A nanobody against a G/U mismatch-specific DNA glycosylase

The target was the G/U mismatch-specific DNA glycosylase from Burkholderiales.

Target sequence: MSTLLQALPPLLSTQTRVLILGSFPGIASLKAQQYYGHPQNQFWKILQTVWPDGAPQQHAQSYAARCDWMLSKGLGLWDVYASCEREGSLDSNIRHAQLNDFAALARHCPDLQAVAHNGAESFKHAKYVQQVMASPMQDKPALEFCRLPSTSPANAAWRFERKLQVWRDLFVQHGLVKP

Starting nanobody, numbered sequentially along the chain: EVQLVESGGGLVQPGGSLRLSCAASGRTSRILVTAWYRQAPGKGRELVAGIDLLGSTKYADSVKGRFTISRDNAKNTLYLQMNSLRPEDTAVYYCAASDKLTPYGVGTSPAGYPYWGQGTLVTVSS

A model of the two together, with the target as the first chain:
């Protein structure tokens, strides 16, 4: 039985410099109404490791406080799908997906420098996102579009330290953390 | 800076209607979320309705079905259509705006709104 599911609203600020796009929230994230809510997802661990003195630990701070802190660093979060039908949590089970409206986002995030896809399913839509979001804001440098190693526990091929290096390098490149 | 100016308040009989407007000026590209709050005498500010950059809306339960929030992006103006007004709707109505979209959601906490108007008084009295 397929159920129509709705994604989470974006987490954004007009000061967001790097937008991380996943595909669609997993079951744990939907139940919690929190991005990257599965305990084995490494997203929040990456942030804690990059900012060990500042990043709230997932279990020690409210989710809202973690999100406010993340926005203050210039990160934003969204997913490529606004809705879909899916059984379970696997990206391979996604059916009848509707994409989010990235054109509205582009008009409201003037400091945005990069859009980074968290994983393969999200990256499938990179060309579309690039076409919609790279429509010029006049006289601004072109947005960077890239793919990050997935933070999902399903990404067993990448050790944490290797993922961390790629994610941290992106943050340094865009001035979110000092080298 | 963002400046917000409300208008359209006044005295109305129960069952009547009013339309509030909030004109935004200044750096309006900074606005991701806008909302109406109200404050009755002796009470704190409470959310009435909010709308984000994607058009998603939220309403307080007490106004659902009677009030409608809308936005005209070309005029940088936020509206609140208030129908079937009741004496308990009597309050100062404030326009608020934020440059962040957070898990607090559209308009759940005044702390998430750095920009506020001066308010417009709505009195519903027989």

All structures, and all judgments of how a mutation affected binding, were computed rather than measured.

The first design introduced S29D/R30L/L53F/T102K into the nanobody. In CDR1, S29 had grazed target T14 and H108, and R30 had grazed T14. L53 in CDR2 had rested against target H108, while T102 in CDR3 had only brushed target L11, D68 and L71. The design ranked better than the start and became the parent sequence. D29 remained peripheral, near target R107 and H108, but L30 lay against target T14 and P110, F53 reached target L12, A104, L105 and H108, and K102 formed a salt bridge with target D68. Broader nonpolar contact plausibly helped, although no single mutation could be credited.

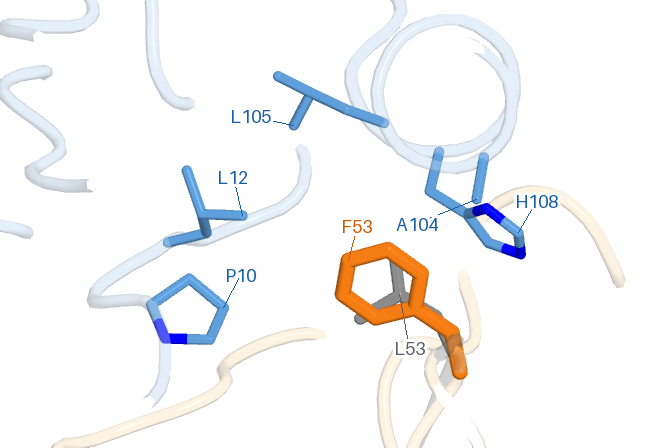
L53F beside target P10, L12, A104, L105 and H108, with the old side chain gray, the new one orange and target residues blue. These views use one predicted model apiece and draw its polar contacts as dashes; the text goes by what most predictions agree on, which may be fewer bonds.

L101I changed a CDR3 leucine that lay against target P10 and shared a backbone hydrogen bond with target L12. It ranked better than the parent sequence and was kept. Isoleucine preserved both interactions and added packing against L12, while binder D99 lost its packing on target T14. Branching closer to the backbone may have suited this nonpolar surface.

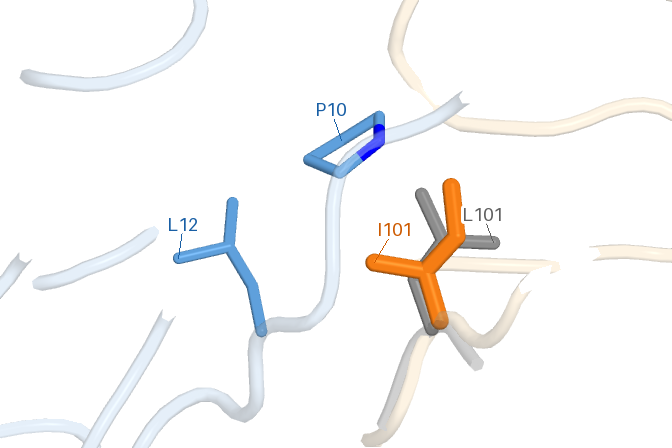
L101I with target P10 and L12.

F53I/D99V/I101R/V106I altered CDR2 and CDR3 together. F53 had contacted target L12, A104 and H108, D99 had paired its backbone with target T14, and I101 had engaged target P10 and L12. V106 had no consistent partner. The combination ranked far worse and was discarded. It could not be placed reliably on the target, so its contacts were unknown. Putting a charged arginine against proline and leucine was one plausible cause, but the other mutations could have contributed.

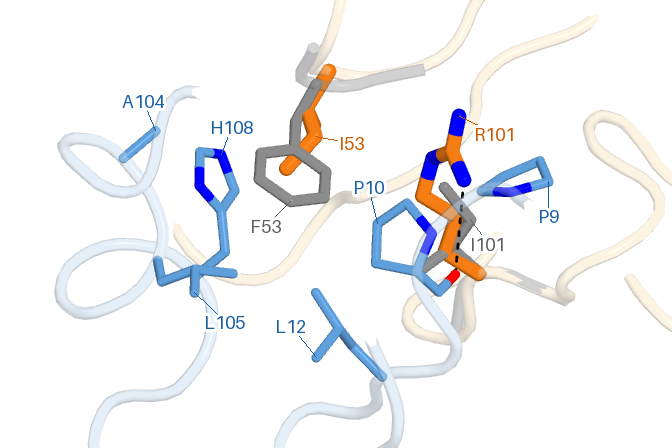
I101R and F53I with target P9, P10, L12, A104, L105 and H108.

L32Q replaced a CDR1 leucine nestled among target L12, S13, T14 and H108. With this change alone, the design ranked far worse than the parent sequence, and no dependable model of the complex emerged. Glutamine is close to leucine in size, which suggested a problem of polarity: an amide is costly to remove from water unless it finds hydrogen-bond partners.

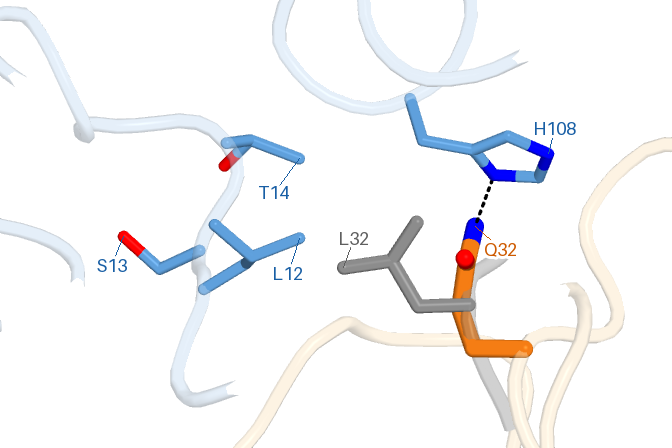
L32Q among target L12, S13, T14 and H108.

The next design combined L30H/L32Q/L54I/K102I. L30 had touched target T14, L32 had occupied its site between target residues 12 to 14 and H108, and L54 in CDR2 had rested on target P10 and W78. K102 had lain along target L11 and L71 while pairing with D68. This set also ranked far worse, with no credible placement on the target. Since L32Q had been enough to do that alone, little could be learned about its companions.

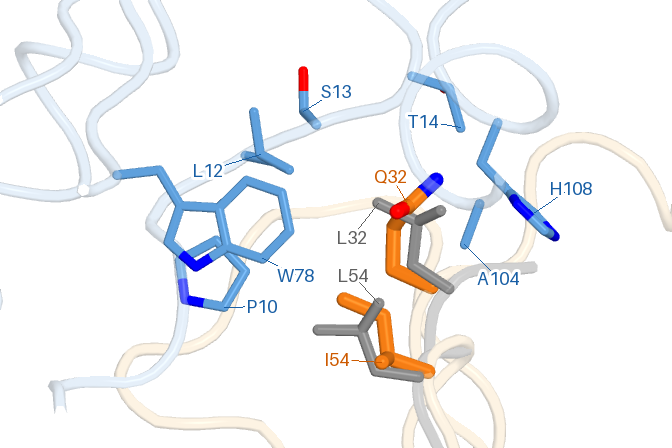
L32Q and L54I laid onto the parent's pose, near target P10, L12, T14, W78 and H108.

F53P/P103G removed the ring that contacted target L12, A104 and H108, along with a CDR3 proline seated on target L11 and Y63. The pair ranked far worse and was dropped. The prediction settled on no reliable complex. Both mutations reduced nonpolar surface, and both could have disturbed loop shape, since proline restricts a backbone and glycine frees it.

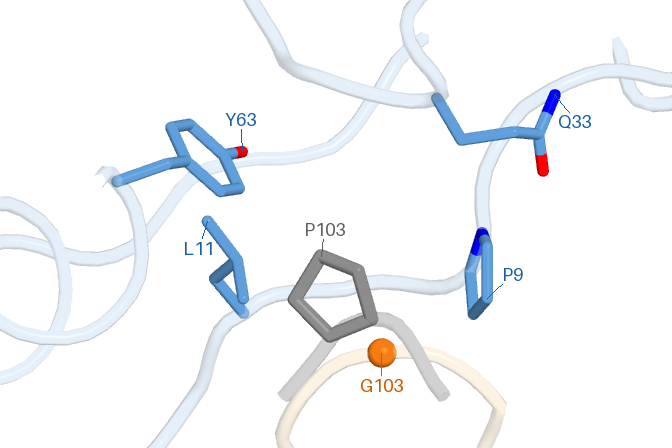
P103G with target P9, L11, Q33 and Y63.

D99Q exchanged the CDR3 aspartate whose backbone was hydrogen-bonded to that of target T14. The result ranked worse, so aspartate stayed. Glutamine made the same bond, and the contacts did not explain the difference.

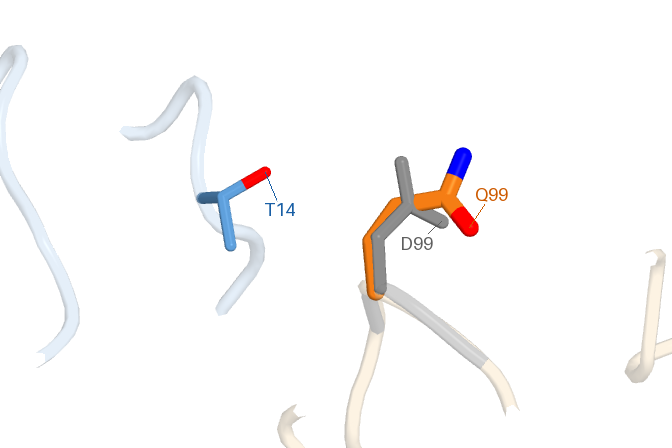
D99Q beside target T14.

K102G removed the side chain that ran along target L11 and L71 and formed the salt bridge with D68. This design ranked better and became the parent sequence. Glycine only brushed target P10 and L11, but neighboring binder P103 gained contact with target A64, while I101 lost its packing on target L12. Glycine may have let CDR3 settle more comfortably. An exposed salt bridge often contributes little, because the charges must shed water and a flexible side chain must be held still.

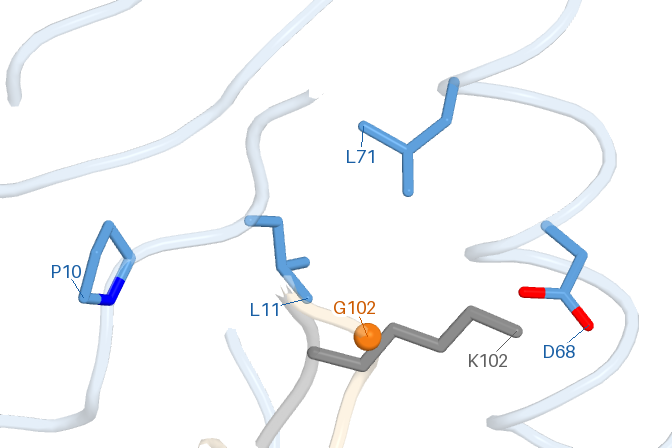
K102G with target P10, L11, D68 and L71.

In L32N/K100D, the mutations fell on the leucine beside target L12, S13, T14 and H108, and on a CDR3 lysine that leaned on target S13 and L71. The design ranked far worse and yielded no trustworthy complex. An amide at position 32 was again the likely liability, although a new negative charge in the vicinity of target D68 might have added to it.

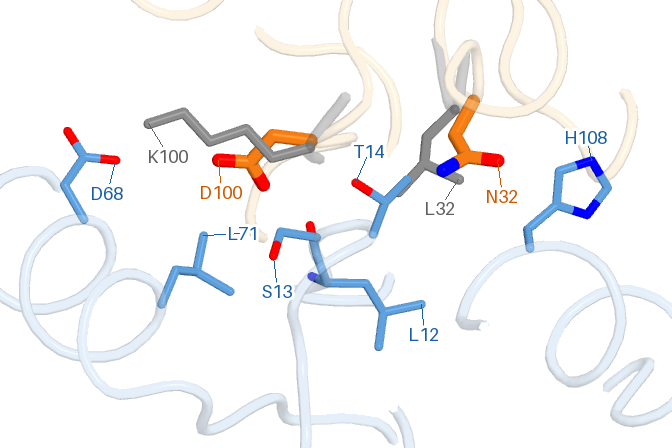
L32N and K100D laid onto the parent's pose, with target L12, S13, T14, D68, L71 and H108.

L54F enlarged the CDR2 residue resting on target P10 and W78. It ranked worse than the parent sequence and was not retained. Phenylalanine kept both partners and also reached target L12, so the contacts alone did not account for the decline. The rigid ring may have fitted less comfortably than leucine despite touching more of the target.

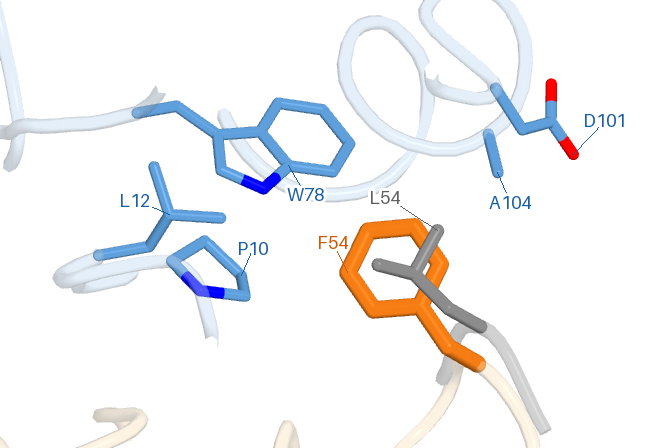
L54F with target P10, L12, W78, D101 and A104.

L32K/K100V replaced the leucine that contacted target L12, S13, T14 and H108 and the lysine that contacted target S13 and L71. The pair ranked far worse, leaving the parent sequence unchanged. K32 still touched target S13 and H108 and hydrogen-bonded to the H108 backbone, but no longer packed against L12 or T14. V100 made only glancing contacts, and binder I31 gained a backbone hydrogen bond to target H108. The new bonds apparently could not offset the lost packing and the cost of a charge in the leucine's site.

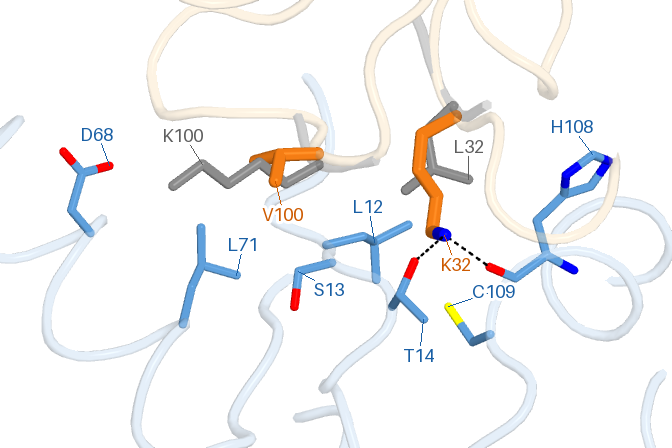
L32K and K100V with target L12, S13, T14, L71 and H108.

F53I/K100T placed smaller, beta-branched residues in CDR2 and CDR3. In the parent, F53 had covered target L12, A104, L105 and H108, and K100 had touched target S13 and L71. The design ranked better, and both mutations were carried forward. I53 retained target L105 and H108, and T100 retained target S13. Elsewhere, binder I31 gained a backbone hydrogen bond to target H108, and D99 regained packing on target T14. The smaller side chains may have allowed the loops to seat more closely, though their effects were not separated. The result also suggested that F53I had not been the main fault in the earlier design containing I101R.

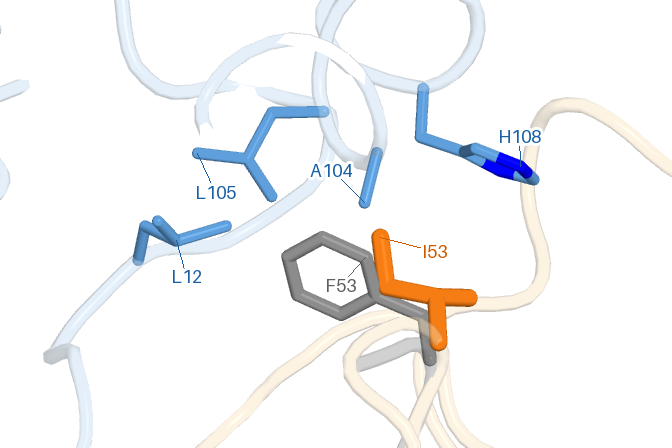
F53I with target L12, A104, L105 and H108.

G102R put a long, charged side chain where glycine had skimmed target P10 and L11. Against the new parent sequence it ranked far worse. Arginine restored the salt bridge with target D68, while binder T100 reached target L71 and P103 reached target Y35. However, the bond from I31 to target H108 disappeared, as did the packing of I53 on target L105 and of P103 on target A64. Accommodating arginine seemed to shift the nanobody, at a cost to all three loops.

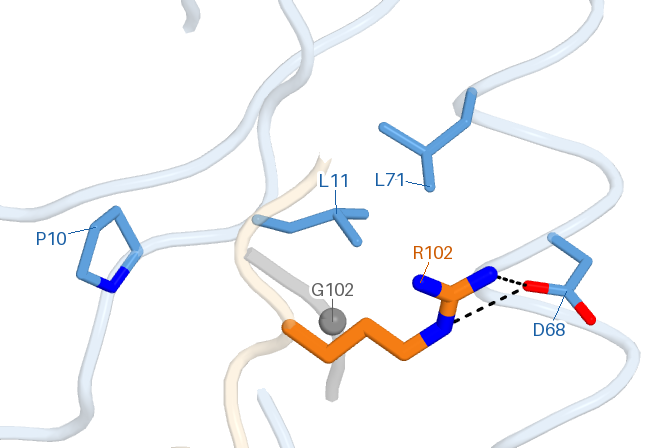
G102R with target P10, L11, D68 and L71.

P103V replaced the proline lying against target L11 and the helical residues Y63, A64 and C67. The valine design ranked worse and was set aside. It held the helix contacts but lost target L11. Proline's ring probably helped both by spanning the two surfaces and by restraining CDR3.

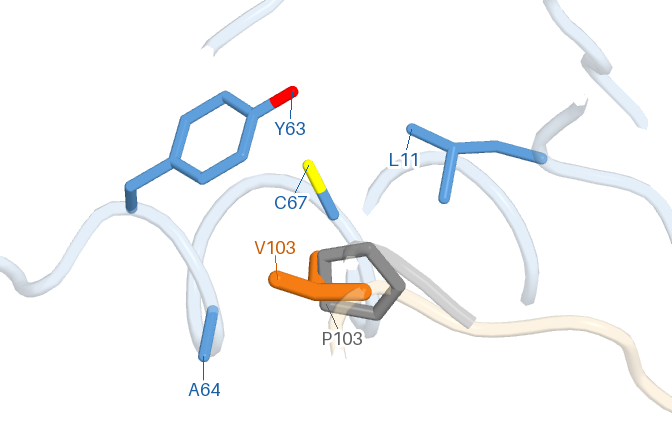
P103V with target L11, Y63, A64 and C67.

D29Y/P103F introduced aromatic residues in CDR1 and CDR3. By this stage D29 made a backbone hydrogen bond to target H108, and P103 contacted target L11, Y63, A64 and C67. This combination ranked far worse than the parent sequence. Y29 kept the bond and added contact with target P110, but F103, like valine, held the helix without L11, and binder I53 lost target L105. Excess bulk at position 103 was a reasonable suspect, although a cost from tyrosine could not be excluded.

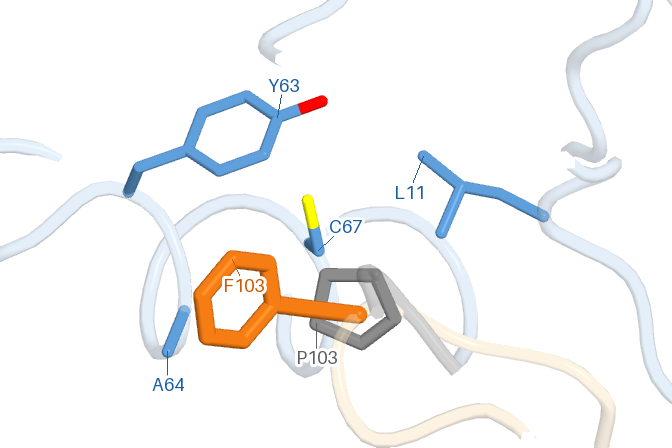
P103F with target L11, Y63, A64 and C67.

L30N/I31H/T100R/P103R made the same two loops more polar. L30 had rested on target T14, I31 had made its backbone hydrogen bond to target H108, T100 had touched target S13, and P103 had bridged target L11 and the helix. The design ranked far worse, and its position on the target was left unresolved. Arginine in the proline's largely nonpolar seat was a likely contributor, given the other replacements tried there.

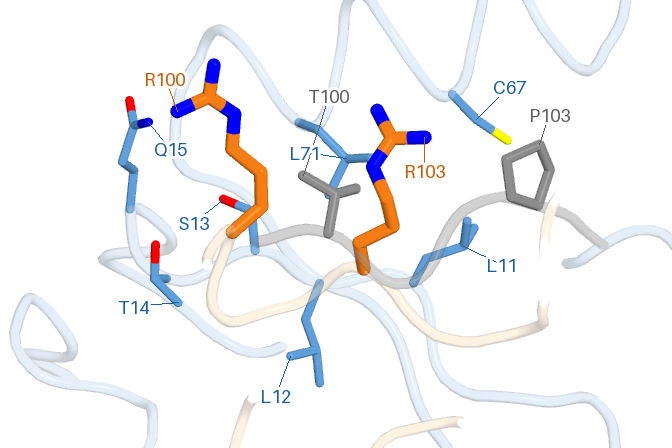
P103R and T100R laid onto the parent's pose, near target L11, S13, Q15, C67 and L71.

L30P/L32E replaced two CDR1 leucines, the first touching target T14 and the second touching target L12, S13, T14 and H108. It too ranked far worse, without a reliable model of the complex. Glutamate fitted the pattern of unfavorable polar residues at position 32, and proline might also have distorted the loop.

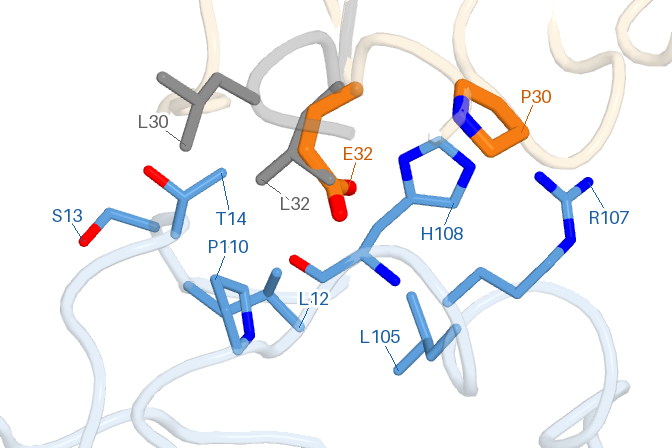
L32E and L30P with target L12, S13, T14, H108 and P110.

The best design overall was therefore the parent sequence established by F53I/K100T. It differed from the starting nanobody by S29D/R30L/L53I/K100T/L101I/T102G, ranked far better than the start, and had a confidently predicted interface.

Final sequence: EVQLVESGGGLVQPGGSLRLSCAASGRTDLILVTAWYRQAPGKGRELVAGIDILGSTKYADSVKGRFTISRDNAKNTLYLQMNSLRPEDTAVYYCAASDTIGPYGVGTSPAGYPYWGQGTLVTVSS

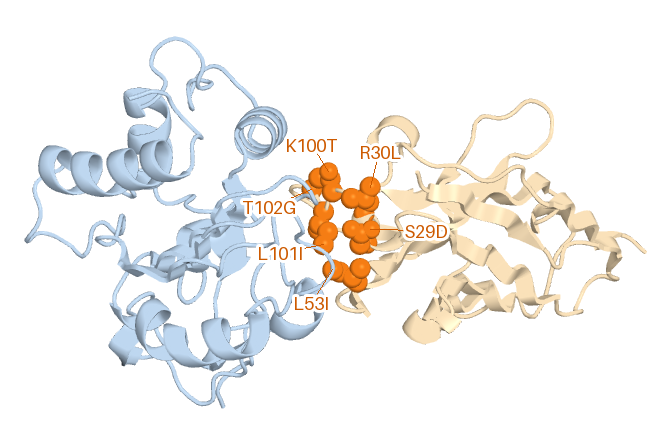
The final complex, with the target pale blue, the nanobody pale orange and side chains that differ from the start as orange spheres.

The predictions favored a binder that gripped the target loop from P10 to T14 with compact nonpolar side chains and backbone hydrogen bonds, while also reaching target H108 and the helix bearing Y63, A64 and C67. Binder positions 99 and 101 paired with the loop's backbone, and positions 29 and 31 made backbone bonds to target H108. The clearest side-chain preference was for leucine at binder position 32. Single mutations also favored leucine over phenylalanine at 54, aspartate over glutamine at 99, isoleucine over leucine at 101, glycine over lysine or arginine at 102, and proline over valine at 103. Binder D29, L30, I53 and T100 were supported only in combination with other changes.

The predictions disfavored polar or charged residues at binder position 32, long basic side chains at 102, an aromatic ring at 54 and loss of the proline at 103. An added contact, even a salt bridge to target D68, was no guarantee of better predicted binding, which appeared to depend more on all three loops fitting the target together.